Side-chain requirements of a nanobody modelled against a TIM barrel protein

The target was a xylose isomerase-like TIM barrel domain-containing protein.

Target sequence: MDPAQFRKLCEERGISIPSTGTGFEELEKDPQAVADRAKALGAKYVMCAWIPHKKGEFNKENADRAIAAFNKGGKVLREKWDNLQISCAWPHGDETLLDYMIRNTDPNYVALQMDVMWTHFGGGNPVGLLQQYGKRWVSLHLKDFRKGAPRDMTGLTGPENDVPLGQGELDIPGILRESNKLGIKHMFIEDESDLELENLPKSIAYLRSLKY

Starting nanobody, numbered sequentially along the chain: DVQLVESGGGLVQPGGSLRLSCAASGRISSTIATGWFRQAPGKAREFVVAIIGPDYTLDAVSLEGRFTISRDNAKNTVYLQINSLRPEDTAVYYCASSSSGTISLDNLEAWFQYWGQGTLVTVSS

Co-folded model of the target and the binder:
């Protein structure tokens, strides 16, 4: 089904399509094709979840490449299709490189999505980063991390460390309270373990127990 | 592609009950969620109830427990029991399912990937 037919079907059923995905290299090489697809789907955000780098070695050269691609791609998207932004998930906890990328990307073109588990894994503080960069954040991926599991800056951990929300070591209540203060409305529960059928209901039930 | 076919709609009187069925072409027990939405004339489609995972039920608080979902894995069918029917329950009822491990909390409808054609329930006024 082509994107325009899918969008029409969703609109007839009252379904919105708030974001769509892109590969980094596609966005870098052909941002117009990305923009055309996002427009046909009626998306407000184009999400790029991964920036190319050697496993475990995200560095300034990788950040510079991403900054250039996001600013150029974001400009193309914005000039062709009003109100379209790149949502960039920054999964690593290197706050120096994160700050560098935030300072060097245009907020009119580039918004931020926080993956709270990967931020924690890399040594970052999700609540602190929400407070520090405020309105740059537009969405969250909620995922918890097994208590006492090893953490480092590699960006790699086993699926056994992906546990239901509330059963790990992240401050999920603190993250939710801060996100509410910031008016962040786009939140996702993500489970990439081998037990998602069992775990996703537990995460949903936990979040319902907190809402209030 | 998963296909979902609803049945059991019709005309009912206020205070009555109705049971809707949703037959699936794919194995329902392996989906992450299966549930029901409804769309009254001229209104947006709204969430009613879903089974998530083996047996967790998520229901719309505004419907006050009048809607009960159940699943029969042997028949590959999900049911919606509607009790104490009211005229405002008049709507097209849709069965939907999802195999996505990523749920959008601000747009639950977007989490559901596969949709039936709907079955009309009319409650006489």
């Amino acid at each position: 089904m082509d994107p325009a037919q899918f969008r029409k079907l969703c609109e007839e059923r009252g379904i919105s399509i708030p974001s769509t995905g892109t590969g980094f290299e596609e966005l870098e090489k052909d941002p117009q094709a990305v923009a055309d697809r996002a427009k046909a789907l009626g998306a407000k955000y184009v999400m790029c979840a991964w920036i190319p780098h050697k496993k475990g070695e995200f560095n300034k050269e990788n950040a510079d490449r991403a900054i250039a691609a996001f600013n150029k791609g974001g400009k193309v998207l914005r000039e062709k299709w009003d109100n379209l932004q790149i949502s960039c998930a920054w999964p690593h906890g290197d706050e120096t490189l994160l700050d560098y990328m935030i300072r060097n990307t245009d907020p009119n073109y580039v918004a931020l999505q926080m993956d709270v588990m990967w931020t924690h894994f890399g040594g970052g503080n999700p609540v602190g980063l929400l407070q520090q960069y405020g309105k740059r954040w537009v969405s969250l991926h909620l995922k918890d991390f097994r208590k006492g599991a090893p953490r480092d800056m590699t960006g790699l951990t086993g699926p056994e460390n992906d546990v239901p929300l509330g059963q790990g070591e992240l401050d999920i209540p603190g993250i939710l309270r801060e996100s509410n203060k910031l008016g962040i409305k786009h939140m996702f529960i993500e489970d990439e373990s081998d037990l998602e059928l069992e775990n996703l209901p537990k995460s949903i039930a936990y979040l319902r127990s907190l809402k209030y | 592609d998963v296909q979902l076919v609803e049945s059991g709609g019709g005309l009912v009187q206020p205070g009555g009950s109705l049971r809707l069925s949703c037959a699936a072409s794919g194995r329902i027990s392996s989906t992450i969620a299966t549930g029901w939405f409804r769309q009254a004339p001229g209104k947006a489609r709204e969430f009613v109830v879903a089974i998530i995972g083996p047996d967790y039920t998520l229901d719309a608080v505004s419907l006050e427990g009048r809607f009960t979902i159940s699943r029969d894995n042997a028949k590959n069918t999900v049911y919606l029991q509607i009790n104490s029917l009211r005229p405002e329950d008049t709507a097209v009822y849709y069965c939907a399912s999802s195999s996505s491990g990523t749920i959008s909390l601000d747009n639950l409808e977007a989490w559901f990937q596969y949709w039936g054609q709907g079955t009309l329930v009319t409650v006489s006024s």

All structures and outcomes described here were computed with a structural model and, though plausible, have not been verified by measurement.

Carrying S30G, the binder was predicted to bind much like its parent, the starting design. Ser30, in CDR1, had only grazed the target's Leu197, and glycine kept no lasting contact. Small gains elsewhere, including a hydrogen bond from the binder's Tyr56 to the target's Arg208, brought no net benefit, and the parent was retained.

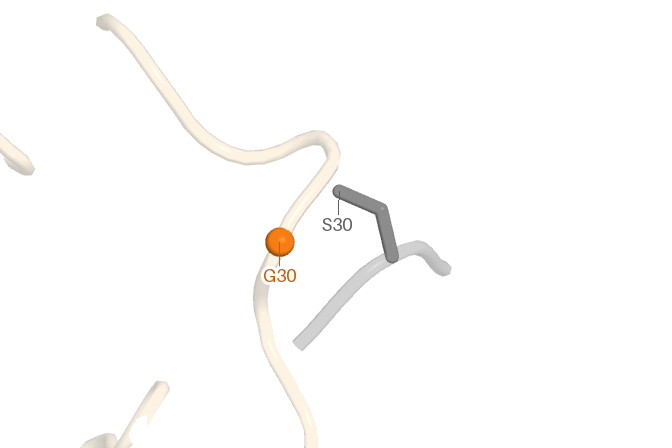
S30G, with the old binder overlaid on the new pose and no target residue near enough to draw; in the close-ups, old side chains are gray, new ones orange and target residues blue. These views use one predicted model apiece and draw its polar contacts as dashes; the text counts only contacts that most of the models share.

With L105K in place, the binder was predicted to underperform the parent by a wide margin. Leu105, in CDR3, had formed a backbone hydrogen bond with the target's Met187 and nestled against Met187, Ile189 and Leu207. The lysine mutant could not be placed reliably on the target and was discarded. Burying a charge among these nonpolar side chains was probably too costly.

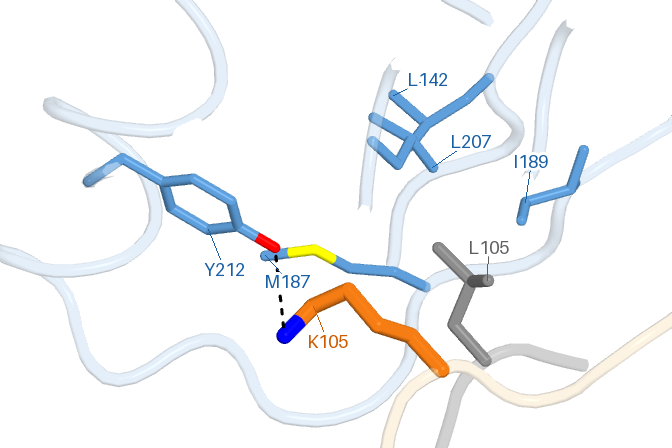
L105K beside target residues Leu142, Met187, Ile189, Leu207 and Tyr212.

Under D106N, predicted affinity for the target went down. Asp106, in CDR3, had rested against the target's Lys185 and hydrogen-bonded to His186. Asparagine stayed against Lys185 and bonded to the backbones of His186 and Met187. Removing a negative charge near the lysine and histidine may explain the decline, and aspartate was kept.

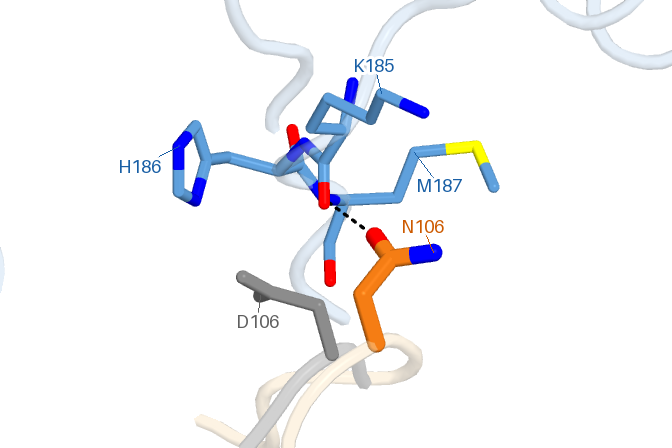
D106N with target residues Lys185, His186 and Met187.

Once N107W was introduced, the binder was expected to hold the target more loosely. In CDR3, Asn107 had hydrogen-bonded to Ser16 in a target loop, whereas tryptophan leaned on Pro18. The nonpolar contact apparently did not repay the lost polar one, so the parent stood.

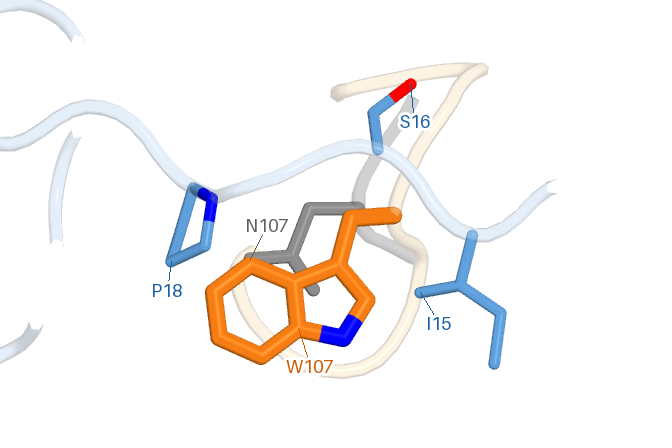
N107W near target residues Ile15, Ser16 and Pro18, with the old binder overlaid on the new pose.

Carrying S104R and E109Y, both in CDR3, the binder was predicted to bind worse than the parent. Arginine lay against the target's Phe188, as serine had. Glu109 had only skimmed the target's Arg13, Gly14 and Ile15, while tyrosine hydrogen-bonded to Arg13 and pressed on Ile15. However, the binder's Leu105 lost touch with Leu207, and its Asp106 shifted its packing from Lys185 to His186. Disturbance of these neighbours may have outweighed the gains, although neither mutation could be blamed individually. Both were dropped.

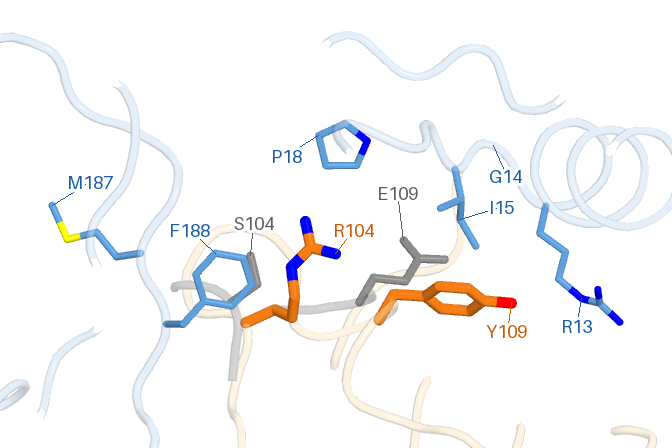
S104R and E109Y with target residues including Arg13, Ile15 and Phe188.

With T31I in place, the binder roughly matched the parent in the predictions. Threonine and isoleucine at this CDR1 position each merely brushed the target's Leu197, so the added hydrophobicity seemingly found little to bury. The parent was unchanged.

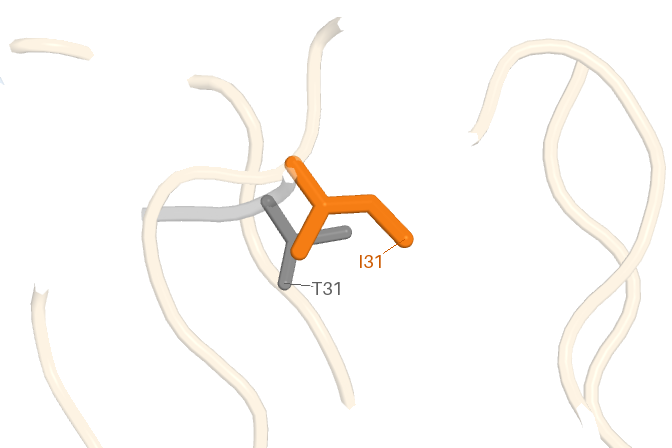
T31I, with no target residue close enough to be drawn.

Under I52V, computed affinity went up, and this mutant became the parent. Like isoleucine, the CDR2 valine sat against Pro201 and Ile204 on a target helix. Elsewhere, the binder's Tyr56 now reached Ile204 and its Thr102 reached Glu190. Trimming a methyl group may have let the surrounding loops settle closer while preserving the hydrophobic contact.

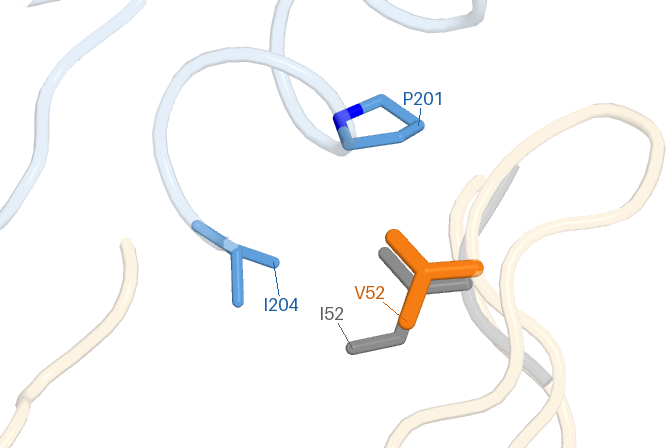
I52V with target residues Pro201 and Ile204.

Once I32L and L58Y were added, the binder was predicted to bind more loosely. In CDR1, Leu32 met the same target residues as isoleucine: Glu196, Leu197 and Leu200. In CDR2, Tyr58 preserved leucine's contact with the target's Arg208 and extended to Ile204. These contacts did not account for the decline, and the pair was set aside.

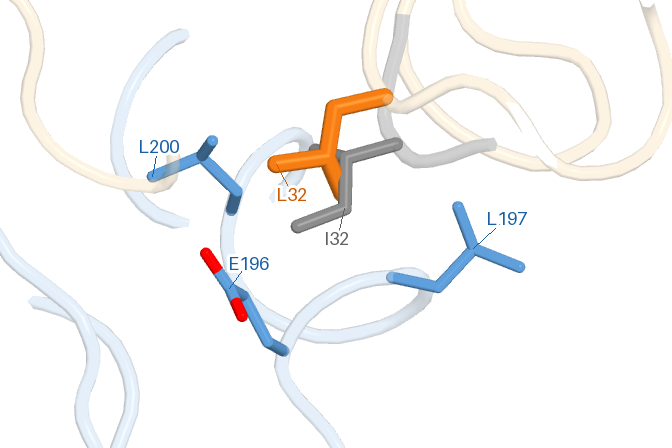
I32L with target residues Glu196, Leu197 and Leu200.

Carrying T102L and I103M in CDR3, the binder was predicted to bind better than the parent. Leu102 retained threonine's contacts with the target's Phe188 and Glu190 and added His141. Met103, like isoleucine, made a backbone hydrogen bond to the target's Ile189 and lay against Ile189, Leu200 and Ile204. The binder's Asp106 gained a bond to the Met187 backbone and its Trp111 met Leu200, although its Glu109 left Ile15. Fuller nonpolar coverage of the target's strands and adjoining helix was a plausible cause, but the two contributions could not be separated. The double mutant became the parent.

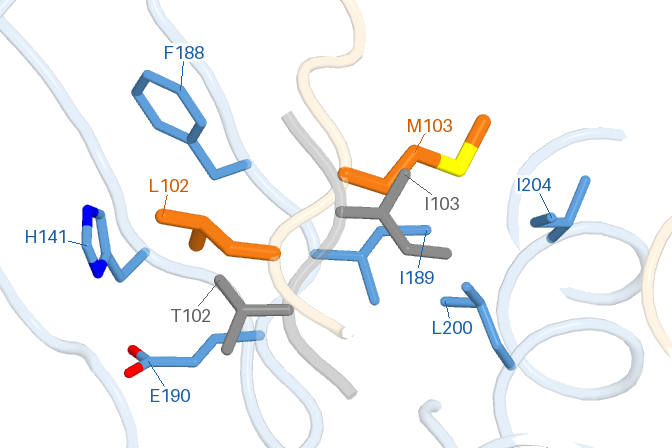
T102L and I103M with target residues His141, Phe188, Ile189, Glu190, Leu200 and Ile204.

With G101A in place, the binder outperformed the parent in the model. Gly101, in CDR3, had offered only a backbone hydrogen bond to the target's Asp191. Alanine preserved it and set a methyl group against Asp191 and Glu196, while the binder's Met103 lost contact with Leu200. The methyl may have filled a small gap and, since alanine is less flexible than glycine, steadied the loop. The mutation was carried forward.

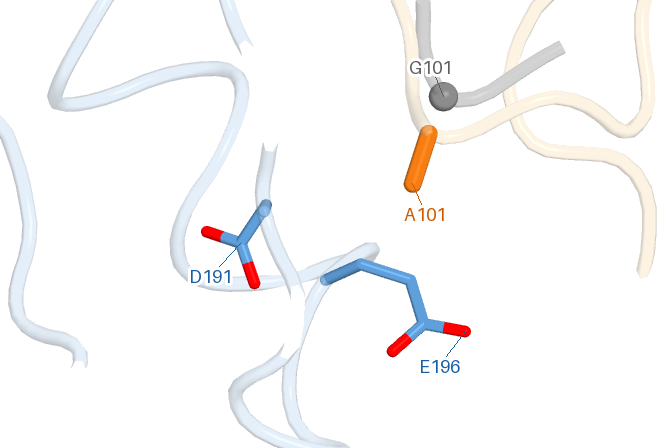
G101A with target residues Asp191 and Glu196.

Under P54Y, predicted affinity held steady. Pro54, in CDR2, had scarcely reached the target's Leu197, whereas tyrosine lay across Leu197 and Glu198. The added contact may have been offset by the loss of proline's rigidity, and the mutation was not kept.

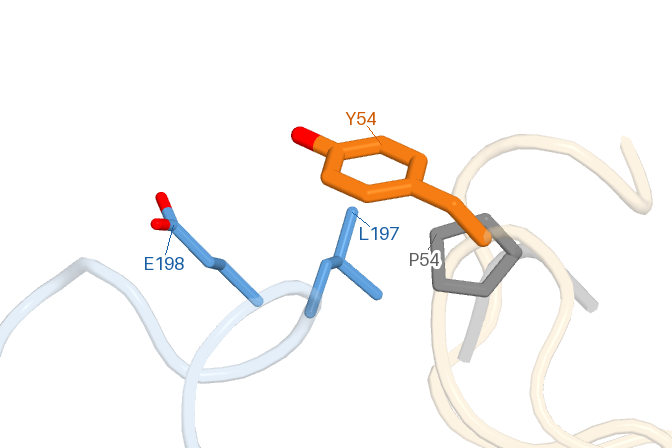
P54Y with target residues Leu197 and Glu198.

Once T57M was made, the binder was expected to bind about as before. Both side chains at this CDR2 position stayed at the fringe of the target's Arg208, so methionine's length secured no new partner. The parent was retained.

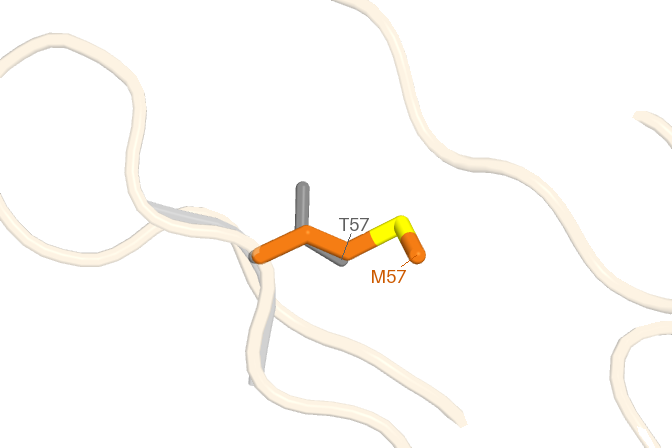
T57M, with no target residue close enough to be drawn.

Carrying T31I and P54Y together, the binder was predicted to bind like the parent. Ile31 again only grazed the target's Leu197, and Tyr54 again covered Leu197 and Glu198. Two individually neutral mutations thus showed no sign of cooperating, and neither was adopted.

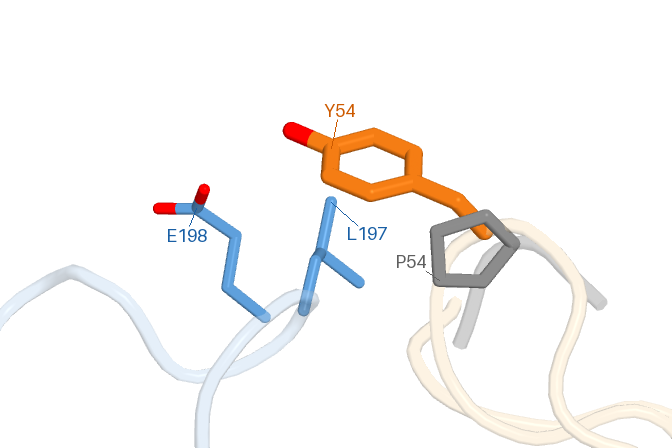
P54Y in the double mutant, with target residues Leu197 and Glu198.

With A101W in place, the binder was predicted to underperform the parent. Tryptophan kept the backbone bond to the target's Asp191 and spread over Glu190, Asp191 and Glu192, but gave up alanine's contact with Glu196. A gap suited to a methyl group probably could not admit the ring, which instead covered acidic residues that favor contact with water. Alanine remained.

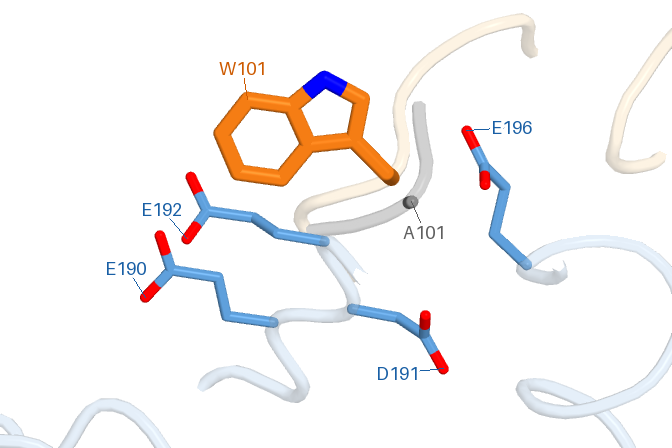
A101W with target residues Glu190, Asp191, Glu192 and Glu196.

Under Y56Q and A110V, predicted affinity fell sharply. Tyr56, in CDR2, had lain along the target's Pro201, Ile204 and Ala205, which glutamine hardly reached. In CDR3, Ala110 had made no stable contact, and valine only skirted the target's Ser16 and Pro18. Loss of the aromatic ring from a nonpolar helix face was the likelier cause, although neither mutation was tested alone. Both were rejected.

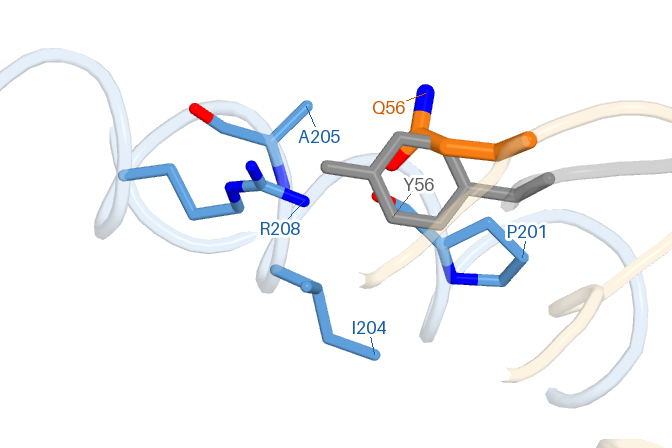
Y56Q with target residues Pro201, Ile204, Ala205 and Arg208.

The best design overall combined I52V, G101A, T102L and I103M, and was predicted to bind far better than the starting nanobody.

Final sequence: DVQLVESGGGLVQPGGSLRLSCAASGRISSTIATGWFRQAPGKAREFVVAIVGPDYTLDAVSLEGRFTISRDNAKNTVYLQINSLRPEDTAVYYCASSSSALMSLDNLEAWFQYWGQGTLVTVSS

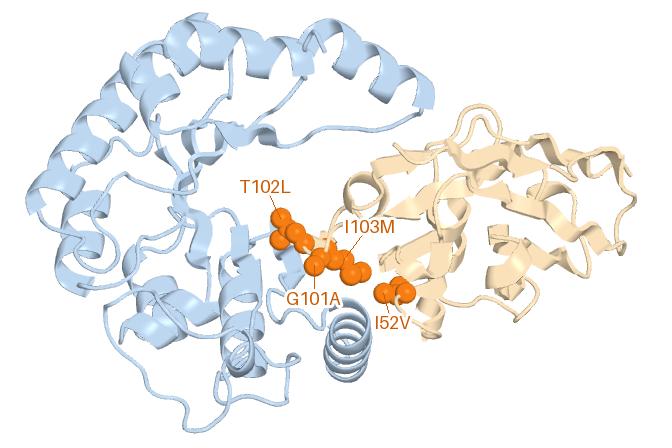
The final complex, with the target in pale blue, the binder in pale orange and side chains that differ from the start as orange spheres.

Taken together, the predictions favored a CDR3 whose backbone, at positions 101, 103 and 105, hydrogen-bonded to the target's Asp191, Ile189 and Met187. Its preferred side chains were a small alanine at 101, the nonpolar pair Leu102 and Met103, and a leucine at 105 against Met187, Ile189 and Leu207. Polar residues suited the end of this stretch: aspartate at 106, beside the target's Lys185 and His186, and asparagine rather than tryptophan at 107. On the target helix bearing Pro201, Ile204 and Ala205, the model favored a compact valine at binder position 52 and, less certainly, an aromatic ring at 56. The binder's Ile32, Arg45 and Asp59, which formed a salt bridge with Arg208, also contributed contacts, but none was varied alone.

The mutations tried at peripheral positions 30, 31, 54 and 57 made little predicted difference. The model chiefly disfavored a positive charge at 105, a bulky ring at 101 or 107 and loss of the acid at 106, and it tended to reward modest nonpolar adjustments where the binder already fitted closely.